# Tuning a nanobody against a CBS domain protein

The binder covers a patch of strands and loops, with a small contribution from helices, on a CBS domain-containing protein from a Nitrospirota bacterium. This surface mixes hydrophobic side chains with lysines and acidic residues.

Target sequence: MNKEVRNIIGETPAPIHTISPDANLLDAVGKMSANSIGCLIVKEGDDYVGIITERDVTNCCARCDDVYEAKVHNAMTGKLSFIKADDTLEHAAQIMRKKGFRHLPVFEKDKIIYVLSIRDLAFAKMDELQTDMDILTEHKFSWELDADKH

Starting nanobody (VHH) sequence: DVQLVESGGGLVNPGGSLRLSCAASGRTSDVVTMGWFRQAPGKEREFVVAINSQGRTYDAVSLEGRFTISRDNAKNTVYLQINSLRPEDTAVYYCASSDEILYGPDLEPDDFDYWGQGTLVTVSS

Backbone model:
Amino acid sequence: MNKEVRNIIGETPAPIHTISPDANLLDAVGKMSANSIGCLIVKEGDDYVGIITERDVTNCCARCDDVYEAKVHNAMTGKLSFIKADDTLEHAAQIMRKKGFRHLPVFEKDKIIYVLSIRDLAFAKMDELQTDMDILTEHKFSWELDADKH
Amino acid sequence: DVQLVESGGGLVNPGGSLRLSCAASGRTSDVVTMGWFRQAPGKEREFVVAINSQGRTYDAVSLEGRFTISRDNAKNTVYLQINSLRPEDTAVYYCASSDEILYGPDLEPDDFDYWGQGTLVTVSS
Repeated sequence: MNKEVRNIIGETPAPIHTISPDANLLDAVGKMSANSIGCLIVKEGDDYVGIITERDVTNCCARCDDVYEAKVHNAMTGKLSFIKADDTLEHAAQIMRKKGFRHLPVFEKDKIIYVLSIRDLAFAKMDELQTDMDILTEHKFSWELDADKH
Repeated sequence: DVQLVESGGGLVNPGGSLRLSCAASGRTSDVVTMGWFRQAPGKEREFVVAINSQGRTYDAVSLEGRFTISRDNAKNTVYLQINSLRPEDTAVYYCASSDEILYGPDLEPDDFDYWGQGTLVTVSS
């Protein structure tokens, strides 16, 4: 996958959903559910401070004495790996594989413009394989036409 | 990869001040969070301070704010200002960097990918 990450974002990407680290954990759950998304970017003022996923919520529920009192910062991942929009999908896949992430924020300049998912990478690979198969089919057809002329 | 080179260590009197520096080179696009750790004889390496690419700083609560970090992004260099030096501050000070935006004062050595060689700070007793 040599395509740039930018190529799968499109011209008008979906809004980035964020939440404060001081928000209630259940507010994060509600926001994920209302928007049908599996993660939120955690933002404090203008600073990106982490990411919270459904898995993070599940893990916090397993260890928390009182889920209703838990805050986003109690459950979130306070390490934010990222990739730039002009980097490659192959590099994004390597980061996800190495660090075990299923979501990777995409930066352009100083802003997150997209959250790349392992699903996005899977679909991009499937499109690449389909293109390769179409090329091989055209080469076979062209070869068969040349053979018929002889 | 990333190379980190510390400088500025030495012998100082109690109550004195010292400024350490750490210059990053190589793949500096991977230098997102930089920080300082220290290791006293017979002890484990402990977190001192860090600064991320957004300019946000974190310091170890136990150090009572005597340690200040600053960053010159144009030079890919961080500075550690140590004030009111005490004999217990005697340690090897290590610069470290991570390719992640890190959050919180509870940073551990495993959060960092690249390390410098260390610079010795000795506070006379």

Numbering is sequential along each chain and follows no antibody scheme. All structures and effects on binding here are computed predictions, not laboratory measurements.

In the starting model, the binder's CDR3 loop runs along target residues G78 to F82, CDR2 meets target E44, D47 and Y48, and CDR1 touches target F82. Each trial changes the binder, working from the best design so far.

## Trial 1: D99->P

We evaluate D99->P, and this binder is predicted to bind more weakly than the starting design. Binder D99, in CDR3, forms a salt bridge with target K99. Proline removes the charge and restricts the backbone, and either could matter, but the variant has no reliable pose to inspect. D99 stays.

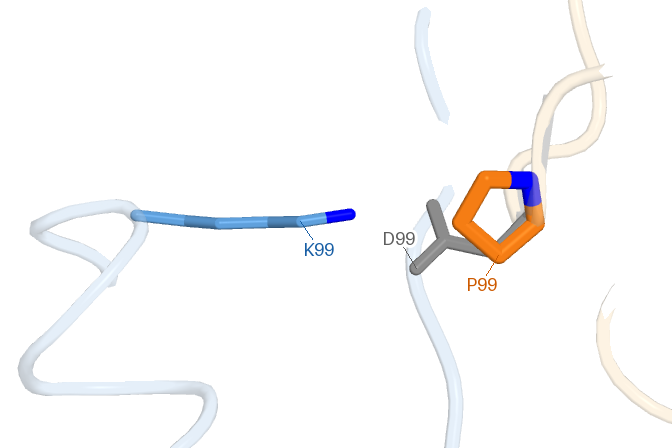
D99->P laid onto the earlier design's pose, with the old side chain in gray, the new one in orange and target K99 in blue. Only one of the repeated predictions is pictured each time, with dashes for its possible hydrogen bonds; only those that persist from model to model count as bonds in the text.

## Trial 2: V32->M

V32->M is expected to weaken the complex. Binder V32, in CDR1, rests against target F82, whereas the methionine variant cannot be placed with confidence. Both side chains are hydrophobic, so the longer, more flexible methionine may simply fit less well. V32 stays.

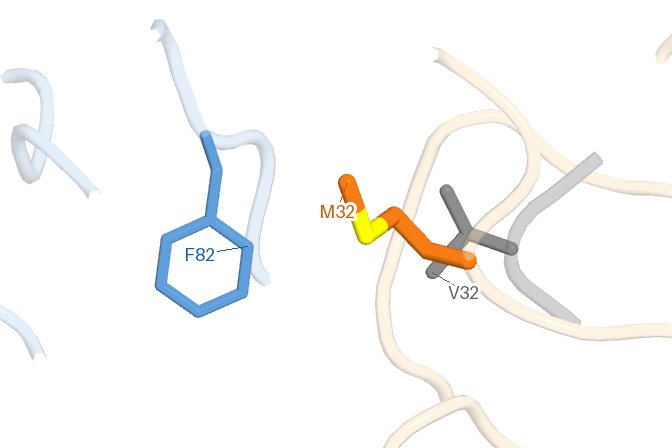
V32->M beside target F82.

## Trial 3: R56->Y/L102->I

Against the target, the R56->Y/L102->I variant is predicted to perform far worse than the best design so far. Binder R56, in CDR2, forms salt bridges with target E44 and D47, while binder L102, in CDR3, lies against target K79.

No dependable pose emerges. Tyrosine cannot replace the positive charge, and isoleucine branches closer to the backbone than leucine, but their effects cannot be separated. Both changes are dropped.

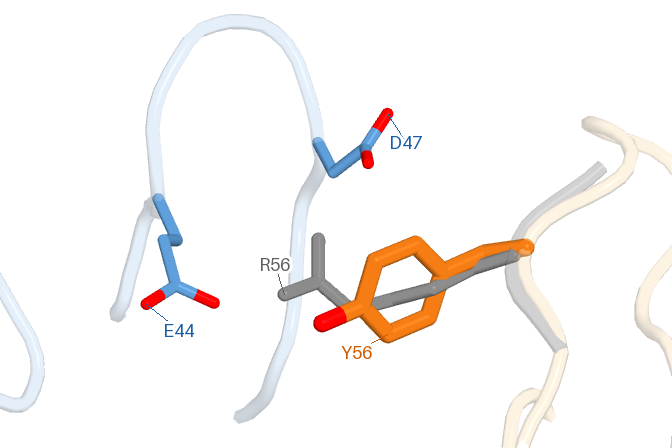
R56->Y laid onto the earlier pose, with target E44 and D47.

## Trial 4: E100->H

Swapped into the best design so far, E100->H greatly impairs predicted binding. Binder E100, in CDR3, sits against target L80 and S81, hydrogen-bonds to that serine and pairs with target K99. The variant's placement is uncertain, but a mostly neutral histidine would presumably give up the salt bridge. E100 stays.

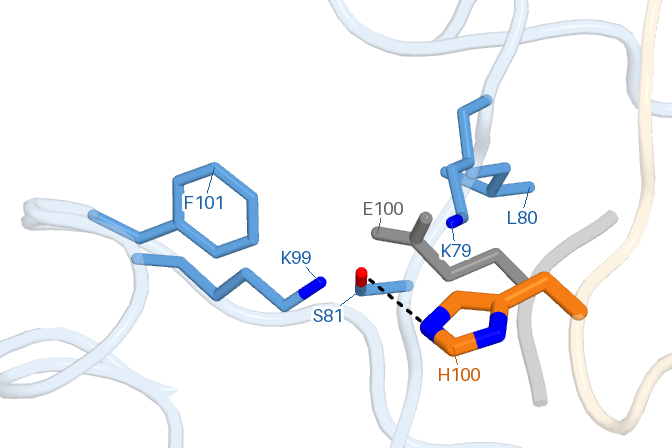
E100->H among target K79, L80, S81, K99 and F101.

## Trial 5: E100->N

The E100->N variant is modelled as a much weaker binder than the best design so far. Asparagine can still form hydrogen bonds, but it is shorter than glutamate and uncharged. Although there is no trustworthy pose, the result suggests that polarity alone is not enough near target S81 and K99. The change is dropped.

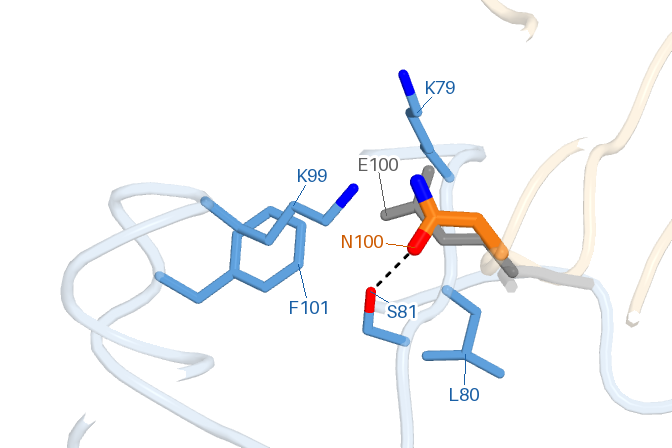
E100->N among target K79, L80, S81, K99 and F101.

## Trial 6: D111->N

Once D111->N is made, the binder is expected to grip the target far more loosely. Binder D111, in CDR3, leans on target K79 and forms a salt bridge with it, while the variant finds no convincing pose. Asparagine is nearly the same size and shape, so the lost charge is the likeliest cause. D111 stays.

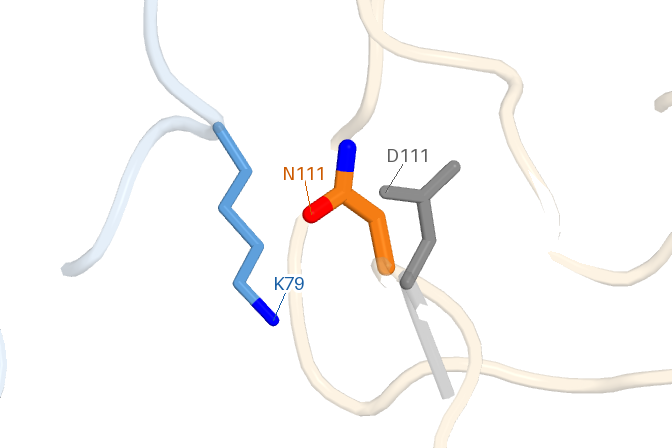
D111->N beside target K79.

## Trial 7: D99->N/D111->N

We evaluate D99->N/D111->N, and predicted binding is far weaker than for the best design so far. The changes neutralize the binder's aspartates that pair with target K99 and K79, respectively, and the pose becomes uncertain. Since D111->N alone already causes a large loss, we learn little about D99->N. Neither is kept.

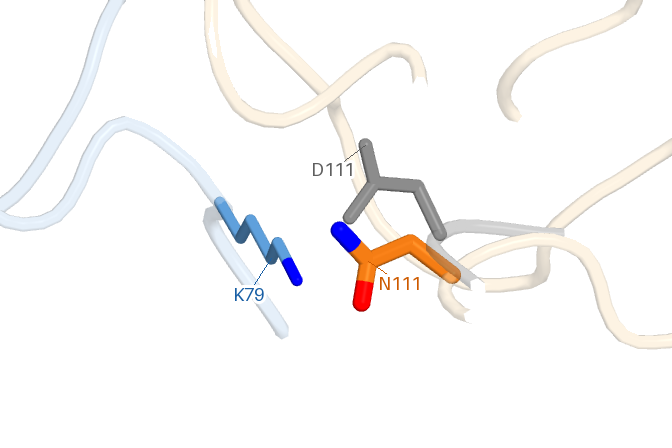
D111->N laid onto the earlier pose, with target K79.

## Trial 8: I101->V

I101->V is expected to weaken the complex greatly. Binder I101, in CDR3, makes a backbone-to-backbone hydrogen bond with target L80 and nestles against target L80 and F82. Valine is one carbon smaller and may fill this space less completely, though no reliable pose confirms that. I101 stays.

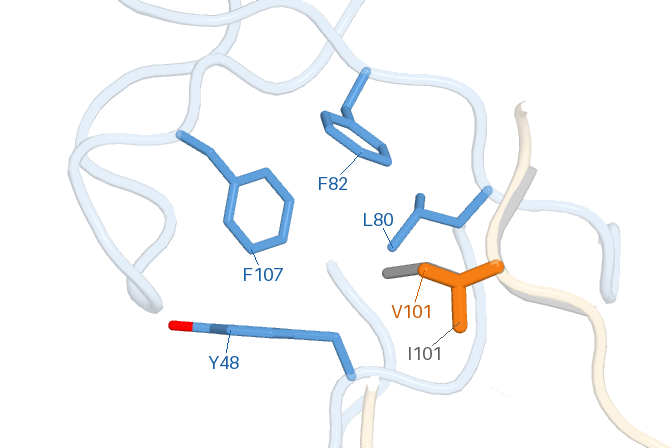
I101->V laid onto the earlier pose, with target Y48, L80, F82 and F107.

## Trial 9: E108->R

Against the target, the E108->R variant is predicted to perform about on par with the best design so far. Binder position 108 lies in CDR3, yet neither side chain makes a lasting contact with the target. That probably explains why even a charge reversal is tolerated. The change is not carried forward.

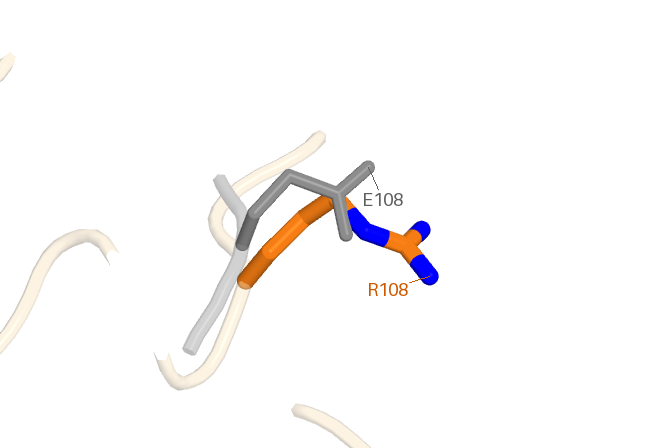
E108->R, with no target residue close enough to draw.

## Trial 10: Q54->E

Swapped into the best design so far, Q54->E severely impairs computed binding. Binder Q54, in CDR2, lies against target D47 and Y48 and hydrogen-bonds to the backbone of that tyrosine. The variant cannot be placed reliably. Glutamate lacks the amide's hydrogen-bond donor and may also be repelled by target D47. Q54 stays.

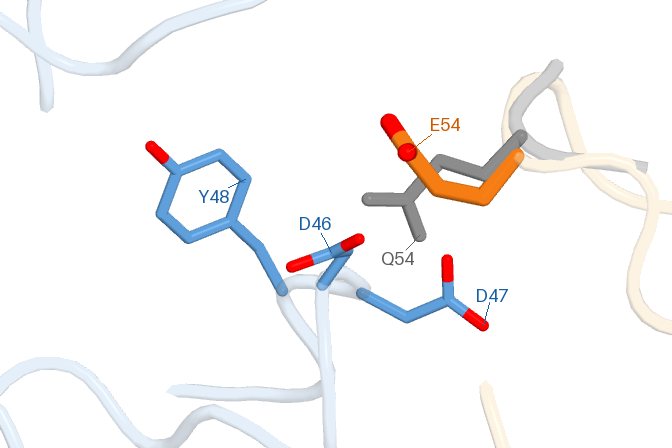
Q54->E laid onto the earlier pose, with target D46, D47 and Y48.

## Trial 11: L102->F/Y103->N

The L102->F/Y103->N variant is predicted to be a much weaker binder than the best design so far. In CDR3, binder L102 contacts target K79, while binder Y103 covers target V49, M76 and G78 and shares a backbone hydrogen bond with that glycine.

The new pose is uncertain. Losing the ring at binder position 103 could remove packing, and adding one at 102 could cause crowding, but neither effect is isolated. Both changes are dropped.

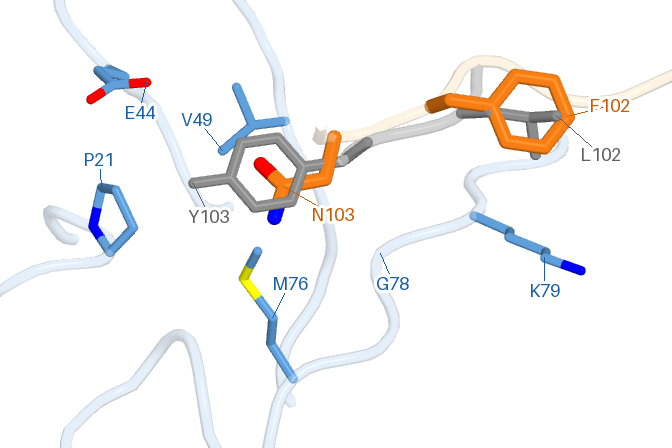
L102->F/Y103->N with target P21, E44, V49, M76, G78 and K79.

## Trial 12: S53->F

Once S53->F is made, the binder is expected to grip the target more tightly. Binder S53, in CDR2, has no persistent contact, whereas phenylalanine reaches target F82 and F107. Burying these aromatic surfaces together plausibly supplies the gain.

Elsewhere, binder R56 now rests against target D47 and binder Y103 against target H73, while binder Q54 loses its packing with target Y48. This variant becomes the best design so far.

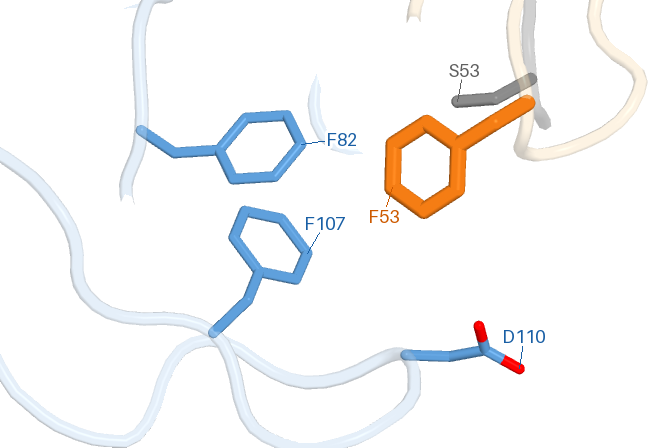
S53->F with target F82, F107 and D110.

## Trial 13: S29->D/Y58->E

We evaluate S29->D/Y58->E, and this binder is predicted to bind more strongly than the best design so far. In CDR1, binder S29 has no regular partner, but aspartate forms a salt bridge with target K84. In CDR2, binder Y58 only grazes target V49, and glutamate makes no lasting contact. Binder Q54 also gains a hydrogen bond to the backbone of target D110.

The new salt bridge is a plausible contributor, but neither change is tested alone. Both are carried forward.

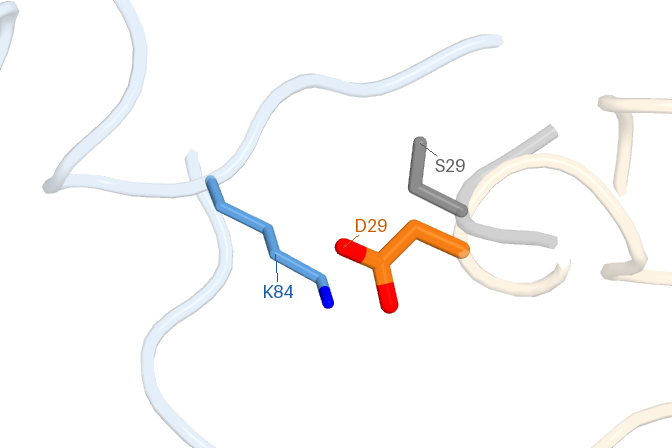
S29->D beside target K84.

## Trial 14: F53->Y/E100->R

F53->Y/E100->R is expected to weaken the complex greatly. Where binder F53 sits against target F82 and F107, tyrosine only brushes target F107 and D110. Binder R100 keeps glutamate's packing with target K79, L80 and S81, but loses its hydrogen bond and salt bridge and puts a positive charge near target K99. Binder Q54 also loses its bond to target D110.

Charge repulsion and a poorly accommodated hydroxyl may both contribute. Neither change is kept.

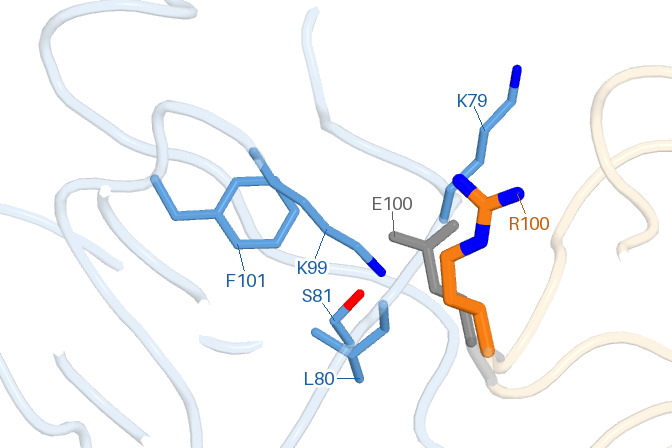
E100->R among target K79, L80, S81, K99 and F101.

## Trial 15: Y103->H

Against the target, the Y103->H variant is predicted to perform far worse than the best design so far. Histidine retains the contacts with target V49, M76 and G78, including the backbone hydrogen bond, but no longer reaches target H73. A smaller, more polar ring may cover this patch poorly, although the contacts alone hardly explain so large a loss. Y103 stays.

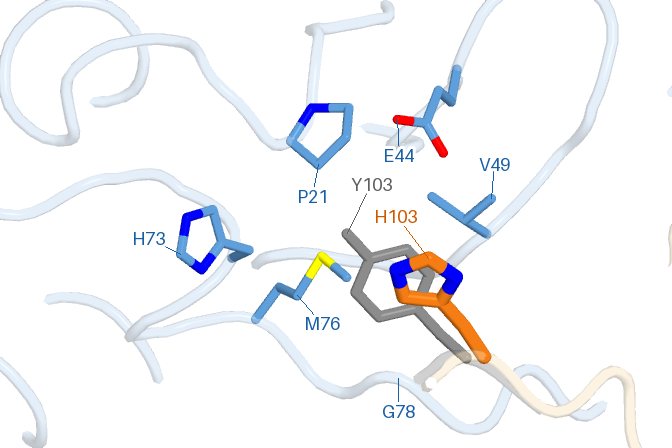
Y103->H with target P21, E44, V49, H73, M76 and G78.

## The final design

The best design overall carries S29->D/S53->F/Y58->E. It is predicted to bind far better than the starting design, and confidence in its modelled interface is moderate.

Final sequence: DVQLVESGGGLVNPGGSLRLSCAASGRTDDVVTMGWFRQAPGKEREFVVAINFQGRTEDAVSLEGRFTISRDNAKNTVYLQINSLRPEDTAVYYCASSDEILYGPDLEPDDFDYWGQGTLVTVSS

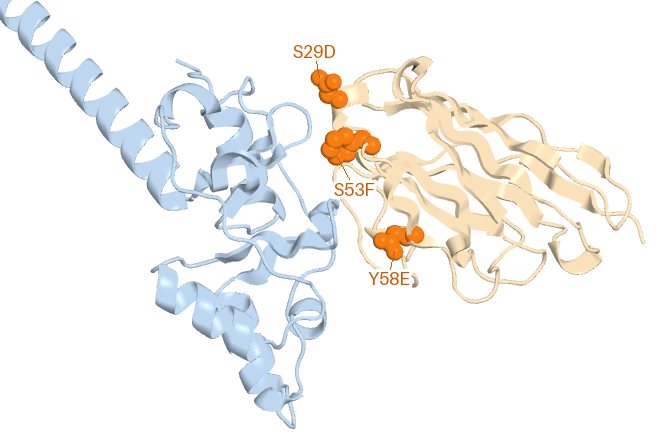
The final complex, with the target in pale blue, the binder in pale orange and side chains that differ from the start as orange spheres.

## What this target wants from a binder

The predictions favor acidic binder residues facing the target's lysines: D99 and E100 at target K99, D111 at target K79, and possibly D29 at target K84. Opposite the target's acidic E44 and D47, the favored design keeps a positive R56, with a neutral Q54 nearby.

They also favor well-fitted hydrophobic side chains. On the binder, a compact V32, an aromatic F53 and the full length of I101 gather around target F82, while L102 lies along target K79 and the large ring of Y103 covers target V49, H73 and M76. Backbone hydrogen bonds tie CDR3 to target G78 and L80.

The predictions argue against removing the negative charge at binder positions 100 or 111, adding one at 54, shrinking 101 or 103, or placing proline at 99 or methionine at 32. Here the predicted gains come from changing positions that barely engage the target, while leaving the established contact residues in place.